Designing an antibody against a DUF2190 family protein

The target is a DUF2190 family protein from Micrococcales: MAGQNVIVALSISPQVLLSQQLAITEAALYTVPAATSVKIAQGTLCNVTSAPVVVYLSIVKAGGTMGDGTHRVISGYSLLANDTLSLRDYLGGAMLGPGDFIAGYSSTATAVDLVISGTVHA

The starting antibody Fv, numbered sequentially along each chain: VH: EVQLVESGGGLVQPGGSLRLSCAASEFTFSSYDMSWVRQAPGKGLEWVSVIYGGGDTHYADSVKGRFTISRDSSKNTLYLQMNSLRAEDTAVYYCARPEDPWRFDYWGQGTLVTVSS VL: DIQMTQPPSPLFASVGDRVTITCRASQSIYYFLAWYQQKPGKAPKLLIYKASNLASGVPSRFSGSGSETEFTLTISSLQPDDFATYYCQQNFQLPATFGQGTKVEIK

All structures and binding effects here are computed, not measured.

Is the antibody predicted to bind better with heavy-chain Asp33Glu + Trp102Leu and light-chain Phe32Glu? Asp33 hydrogen-bonds to target Thr25, Trp102 rests against target Ile24, and Phe32 covers target Ala109 and Thr110. No, predicted binding is far worse. The mutant cannot be placed reliably, perhaps because it gives up aromatic rings that cover uncharged surface.

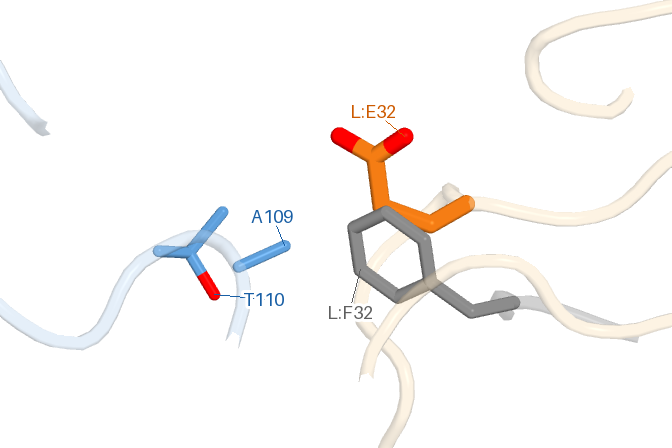
Light-chain Phe32Glu near target Ala109 and Thr110, with the old side chain gray, the new one orange and target residues blue. The close-ups each come from a single predicted structure, whose polar contacts are dashed; the description keeps to bonds found in a majority of the models.

Would heavy-chain Asp33Glu + Gly54Ser + Trp102Phe and light-chain Tyr30Lys change modelled binding? Asp33 and Trp102 meet target Thr25 and Ile24, Gly54 skims the target's Met66 loop, and Tyr30 has no steady partner. Yes, predicted binding is stronger, and this becomes the baseline. Glu33 and Phe102 keep the old contacts. Ser54 lies against target Met66 and hydrogen-bonds to Glu26 and the loop backbone, while Lys30 bonds to target Thr110. These added bonds may explain the gain.

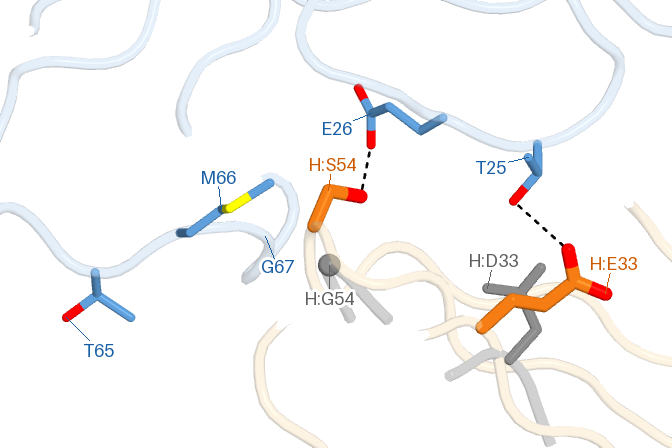
Heavy-chain Gly54Ser + Asp33Glu near target Thr25, Glu26 and Met66.

Is it true that heavy-chain Tyr52Phe + Phe102Leu and light-chain Lys30Tyr + Phe32Asp are expected to impair recognition? Tyr52 hydrogen-bonds to the target's Ile24 backbone and touches Thr25 and Tyr105. Phe102 meets target Ile24, Lys30 bonds to Thr110, and Phe32 covers Ala109 and Thr110. True, predicted recognition falls sharply. No dependable complex emerges. As in the first mutant, leucine at 102 and an acid at 32 are suspects, as are the lost hydrogen-bonding groups.

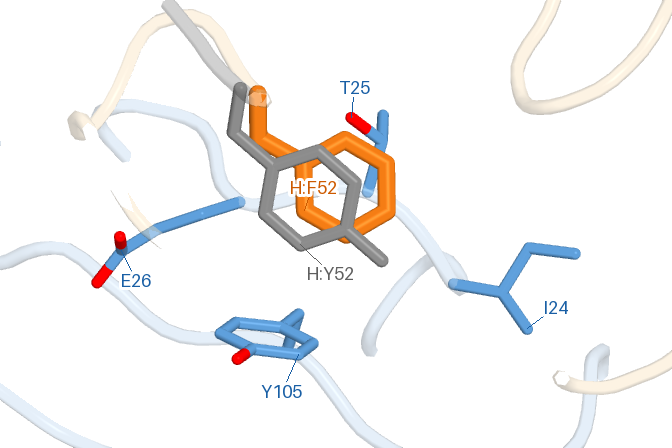
Heavy-chain Tyr52Phe near target Ile24, Thr25 and Tyr105.

Does computed binding improve with heavy-chain His58Tyr and light-chain Gln93Gly + Leu94Tyr? His58 hydrogen-bonds to target Tyr105 and Gln93 to Thr108, while Leu94 touches target Ile24 and pairs backbones with Ser107. No, it is predicted to be much worse. The binding position becomes uncertain; the tyrosines may crowd the site while glycine loosens the loop.

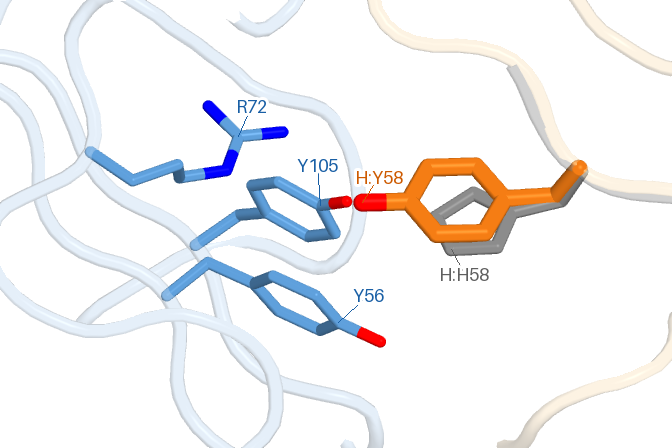
Heavy-chain His58Tyr near target Tyr56 and Tyr105.

Would heavy-chain Ser54Tyr + Gly55Gln and light-chain Asn91Gly make a difference to the prediction? Ser54 contacts target Glu26 and Met66, both it and Gly55 bond to the target's Gly67 backbone, and Asn91 grazes target Ile24. Yes, expected binding is far weaker. There is no trustworthy structure to inspect, but such close backbone pairing may leave little room for bulk.

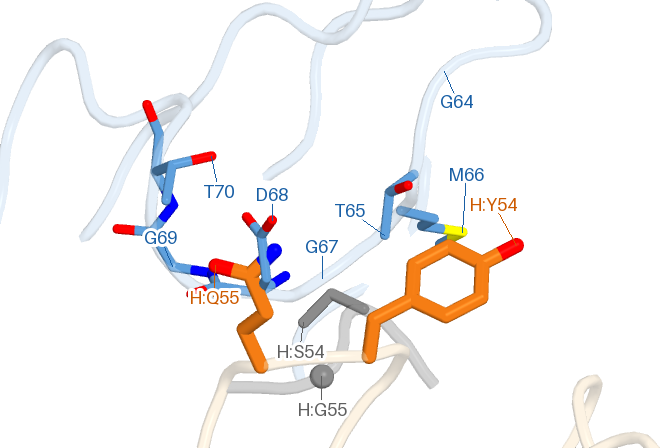
Heavy-chain Ser54Tyr + Gly55Gln beside target Gly64 through Thr70.

Would heavy-chain Tyr52Lys + Gly53Ala + Ser54Val and light-chain Asn91Ile harm predicted recognition? Tyr52 spans target Ile24, Thr25 and Tyr105, and Ser54 bonds to Glu26. Gly53 brushes target Met66, and Asn91 brushes Ile24. Yes, modelled recognition suffers. Lys52 keeps the Ile24 bond, Ala53 and Val54 touch Met66, and Ile91 meets Ile24. However, Lys52 leaves Thr25 and heavy-chain Glu33 loses its bond there, which may outweigh the added nonpolar contact.

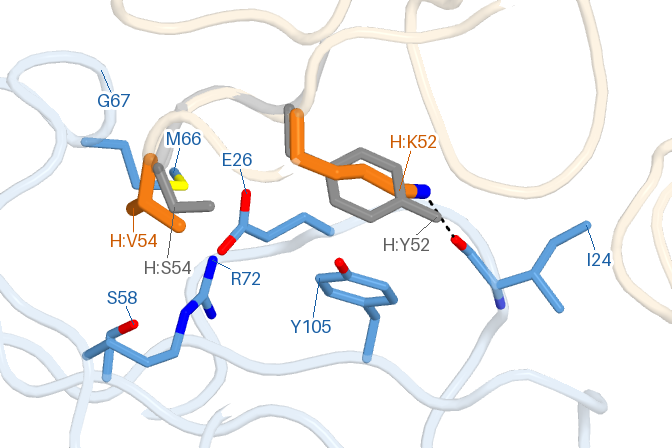
Heavy-chain Ser54Val + Tyr52Lys near target Ile24, Glu26, Met66 and Tyr105.

Is the antibody expected to bind better with light-chain Tyr31Asn + Phe92Tyr + Ala96Ile? Only Phe92 has steady contacts, lying against target Thr108 and Ala109 and pairing backbones with the latter. Yes, predicted binding is better, making this the baseline. Tyr92 keeps those contacts, and Asn31 and Ile96 make none. Light-chain Lys30 adds a bond to the target's Thr110 backbone while Leu94 eases off Ser107, so the contacts offer no clear explanation.

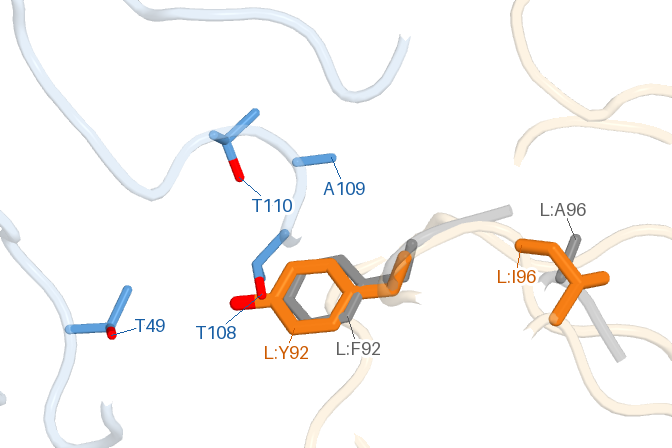
Light-chain Phe92Tyr + Ala96Ile with target Thr108, Ala109 and Thr110.

Would heavy-chain Tyr52Arg + Gly55Tyr alter predicted binding? Tyr52 holds target Ile24, Thr25 and Tyr105, while Gly55 only skims Gly67. Yes, computed binding is much weaker. Tyr55 reaches target Asp68 and Thr70, but Arg52 makes only glancing contact and heavy-chain Ser54 lets go of target Glu26. The heavy-chain loop appears to be displaced.

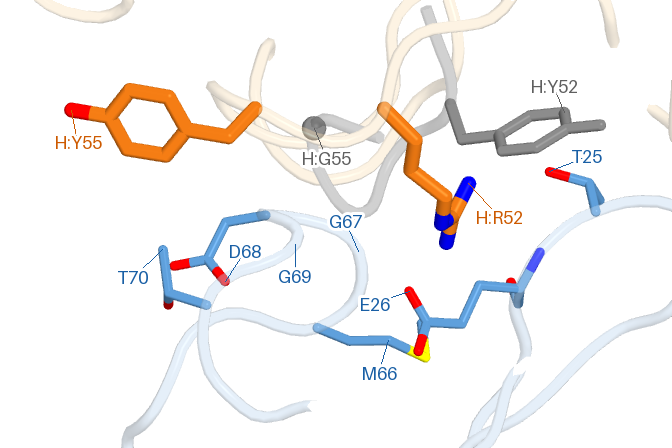
Heavy-chain Tyr52Arg + Gly55Tyr near target Thr25, Glu26, Asp68 and Thr70.

Is it true that heavy-chain Asp56Leu + Phe102Lys and light-chain Lys30Asn + Tyr92Trp would impair modelled recognition? Asp56, though near the like-charged target Glu26, forms a salt bridge with Arg72 and bonds to Tyr105. Phe102 meets target Ile24, Lys30 bonds to Thr110, and Tyr92 covers Thr108 and Ala109. True, the predicted loss is large. The model finds no convincing arrangement. Removing a salt bridge and putting charge against nonpolar Ile24 are both plausible causes.

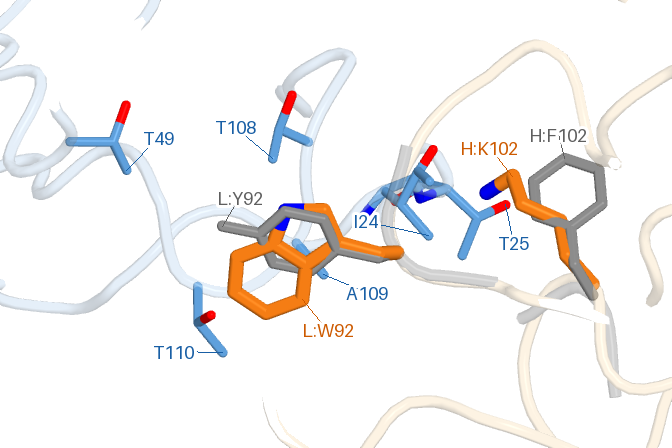
Light-chain Tyr92Trp and heavy-chain Phe102Lys near target Ile24, Thr108 and Ala109.

Does modelled binding improve with heavy-chain Glu33Pro + Tyr52Phe + Gly55Ser + Asp56Ser? Glu33 now only grazes target Thr25, as Gly55 does Gly67. Tyr52 bonds to the target's Ile24 backbone, and Asp56 to Arg72 and Tyr105. No, it is predicted to be far worse. Placement is again unreliable, possibly because the Tyr52 hydroxyl and Asp56 charge both disappear.

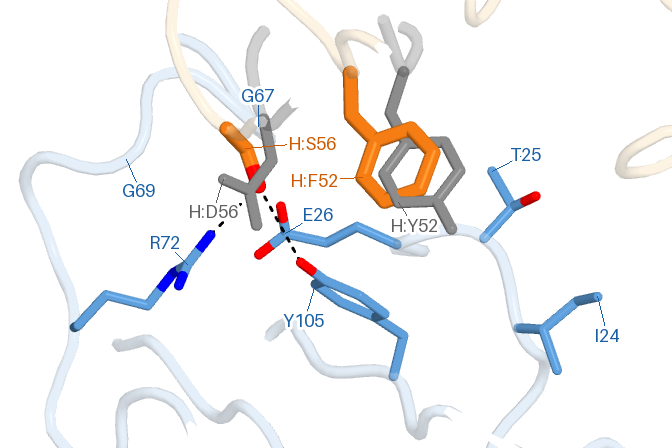
Heavy-chain Asp56Ser + Tyr52Phe near target Ile24, Arg72 and Tyr105.

Would heavy-chain Ser54Gly and light-chain Phe32Asn + Gln93Gly change computed binding? Ser54 bonds to target Glu26 and touches Met66, Phe32 covers Ala109 and Thr110, and Gln93 bonds to Thr108. Yes, predicted binding is weaker. Gly54 bonds only to the target's Asp68 backbone, Asn32 has no steady partner, and Gly93 makes faint contact. New heavy-chain backbone bonds to target Gly67 apparently cannot replace the lost side chains.

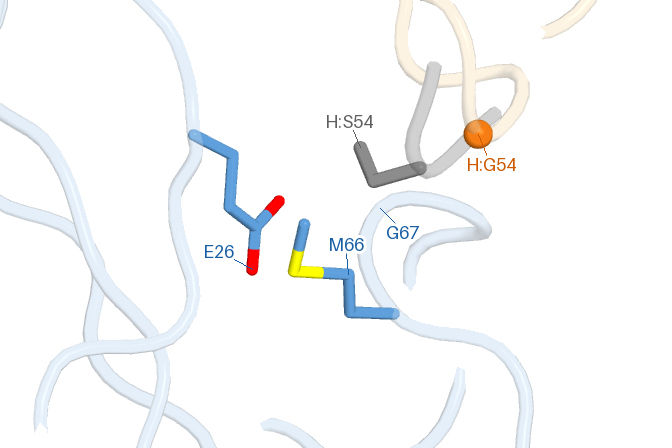
Heavy-chain Ser54Gly near target Glu26, Met66 and Gly67.

Are heavy-chain Gly55Asp + Phe102Tyr and light-chain Phe32Leu + Tyr92Phe expected to harm recognition? Gly55 skims target Gly67, Phe102 meets Ile24, and Phe32 and Tyr92 together cover target Thr108 through Thr110. Yes, modelled recognition declines. Asp55 touches Gly67 and Phe92 keeps its contacts, but Tyr102 shifts to target Ala23 and Ala109, and Leu32 scarcely reaches its partners. Poorer coverage of Ile24 and Thr110 may be responsible.

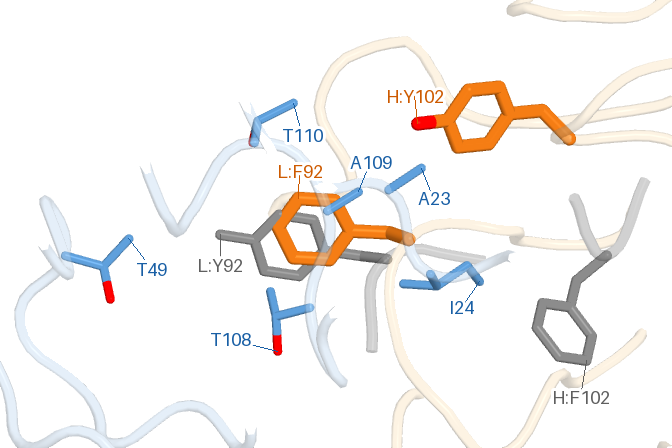
Light-chain Tyr92Phe and heavy-chain Phe102Tyr near target Ala23, Ile24 and Ala109.

Is the antibody predicted to bind better with heavy-chain Pro98Ile + Glu99Asp? Neither old residue steadily touches the target. Yes, computed binding improves, and this becomes the baseline. Both new residues merely brush target Thr25. The effect is probably indirect: despite some lost packing elsewhere, heavy-chain Glu33 settles against Thr25 and bonds to the Glu26 backbone, and Tyr52 also reaches Glu26.

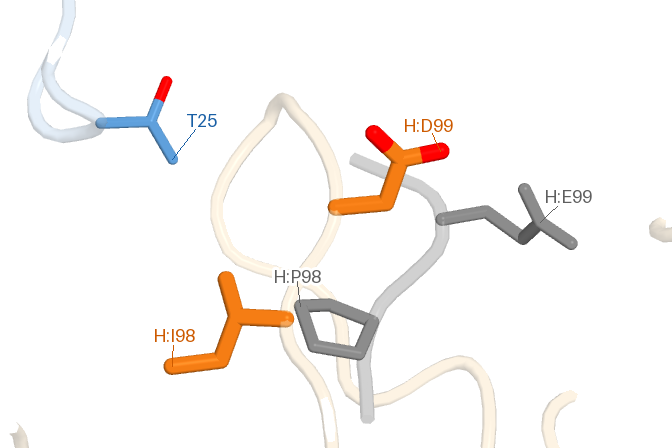
Heavy-chain Pro98Ile + Glu99Asp near target Thr25.

Would heavy-chain Ser54Gly and light-chain Asn31Tyr + Tyr92His + Gln93Glu alter modelled binding? Ser54 now bonds to target Glu26 and Arg72, Asn31 has no steady partner, Tyr92 covers target Thr108 and Ala109, and Gln93 bonds to Thr108. Yes, expected binding is far weaker. Gly54 offers only backbone bonds, and Tyr31 makes no lasting contact. His92 keeps its backbone bond but loses the packing, and Glu93 touches Thr108 without bonding. These losses probably add up.

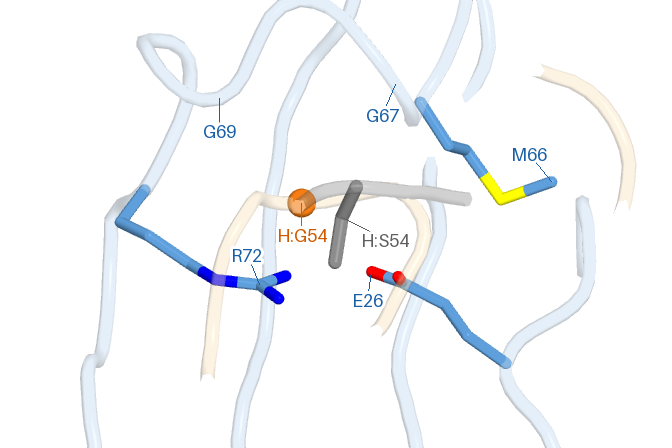
Heavy-chain Ser54Gly near target Glu26, Met66 and Arg72.

The best design carries heavy-chain Asp33Glu + Gly54Ser + Pro98Ile + Glu99Asp + Trp102Phe and light-chain Tyr30Lys + Tyr31Asn + Phe92Tyr + Ala96Ile. It is predicted to bind far better than the start, with a confidently modelled interface.

Its sequence is: VH: EVQLVESGGGLVQPGGSLRLSCAASEFTFSSYEMSWVRQAPGKGLEWVSVIYGSGDTHYADSVKGRFTISRDSSKNTLYLQMNSLRAEDTAVYYCARIDDPFRFDYWGQGTLVTVSS VL: DIQMTQPPSPLFASVGDRVTITCRASQSIKNFLAWYQQKPGKAPKLLIYKASNLASGVPSRFSGSGSETEFTLTISSLQPDDFATYYCQQNYQLPITFGQGTKVEIK

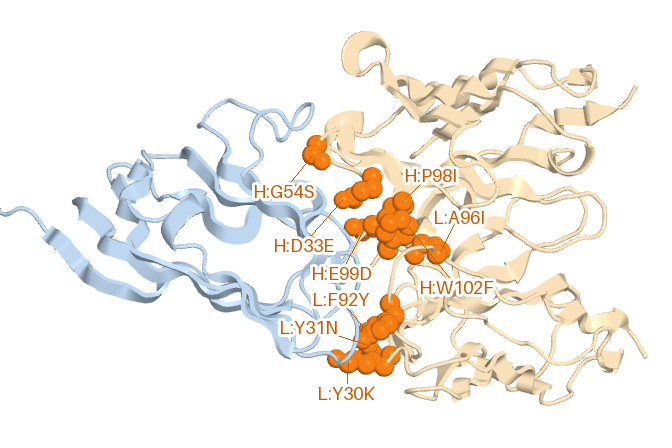
The final complex, with the target pale blue, the antibody pale orange and the changed side chains as orange spheres.

What does this target want? Because the swaps came in groups, each preference is an inference. Around target Ile24, Thr25 and Glu26, the predictions favor heavy-chain Tyr52 and Phe102 for packing, with Glu33 and Asp100 supplying hydrogen bonds and Ile98 and Asp99 nearby. At the target's Met66 loop, they favor small, polar heavy-chain Ser54 beside Gly55. Target Arg72 and Tyr105 suit acidic heavy-chain Asp56, with His58 also bonding to Tyr105.

Along target Ser107 through Thr110, the predictions favor aromatic rings at light-chain 32 and 92, hydrogen bonds from Lys30 and Gln93, and backbone pairing from Leu94. They argue against replacing heavy-chain Tyr52 or Asp56, adding bulk at heavy-chain 54 or 55, putting leucine, lysine or tyrosine at heavy-chain 102, or giving up the ring at light-chain 32.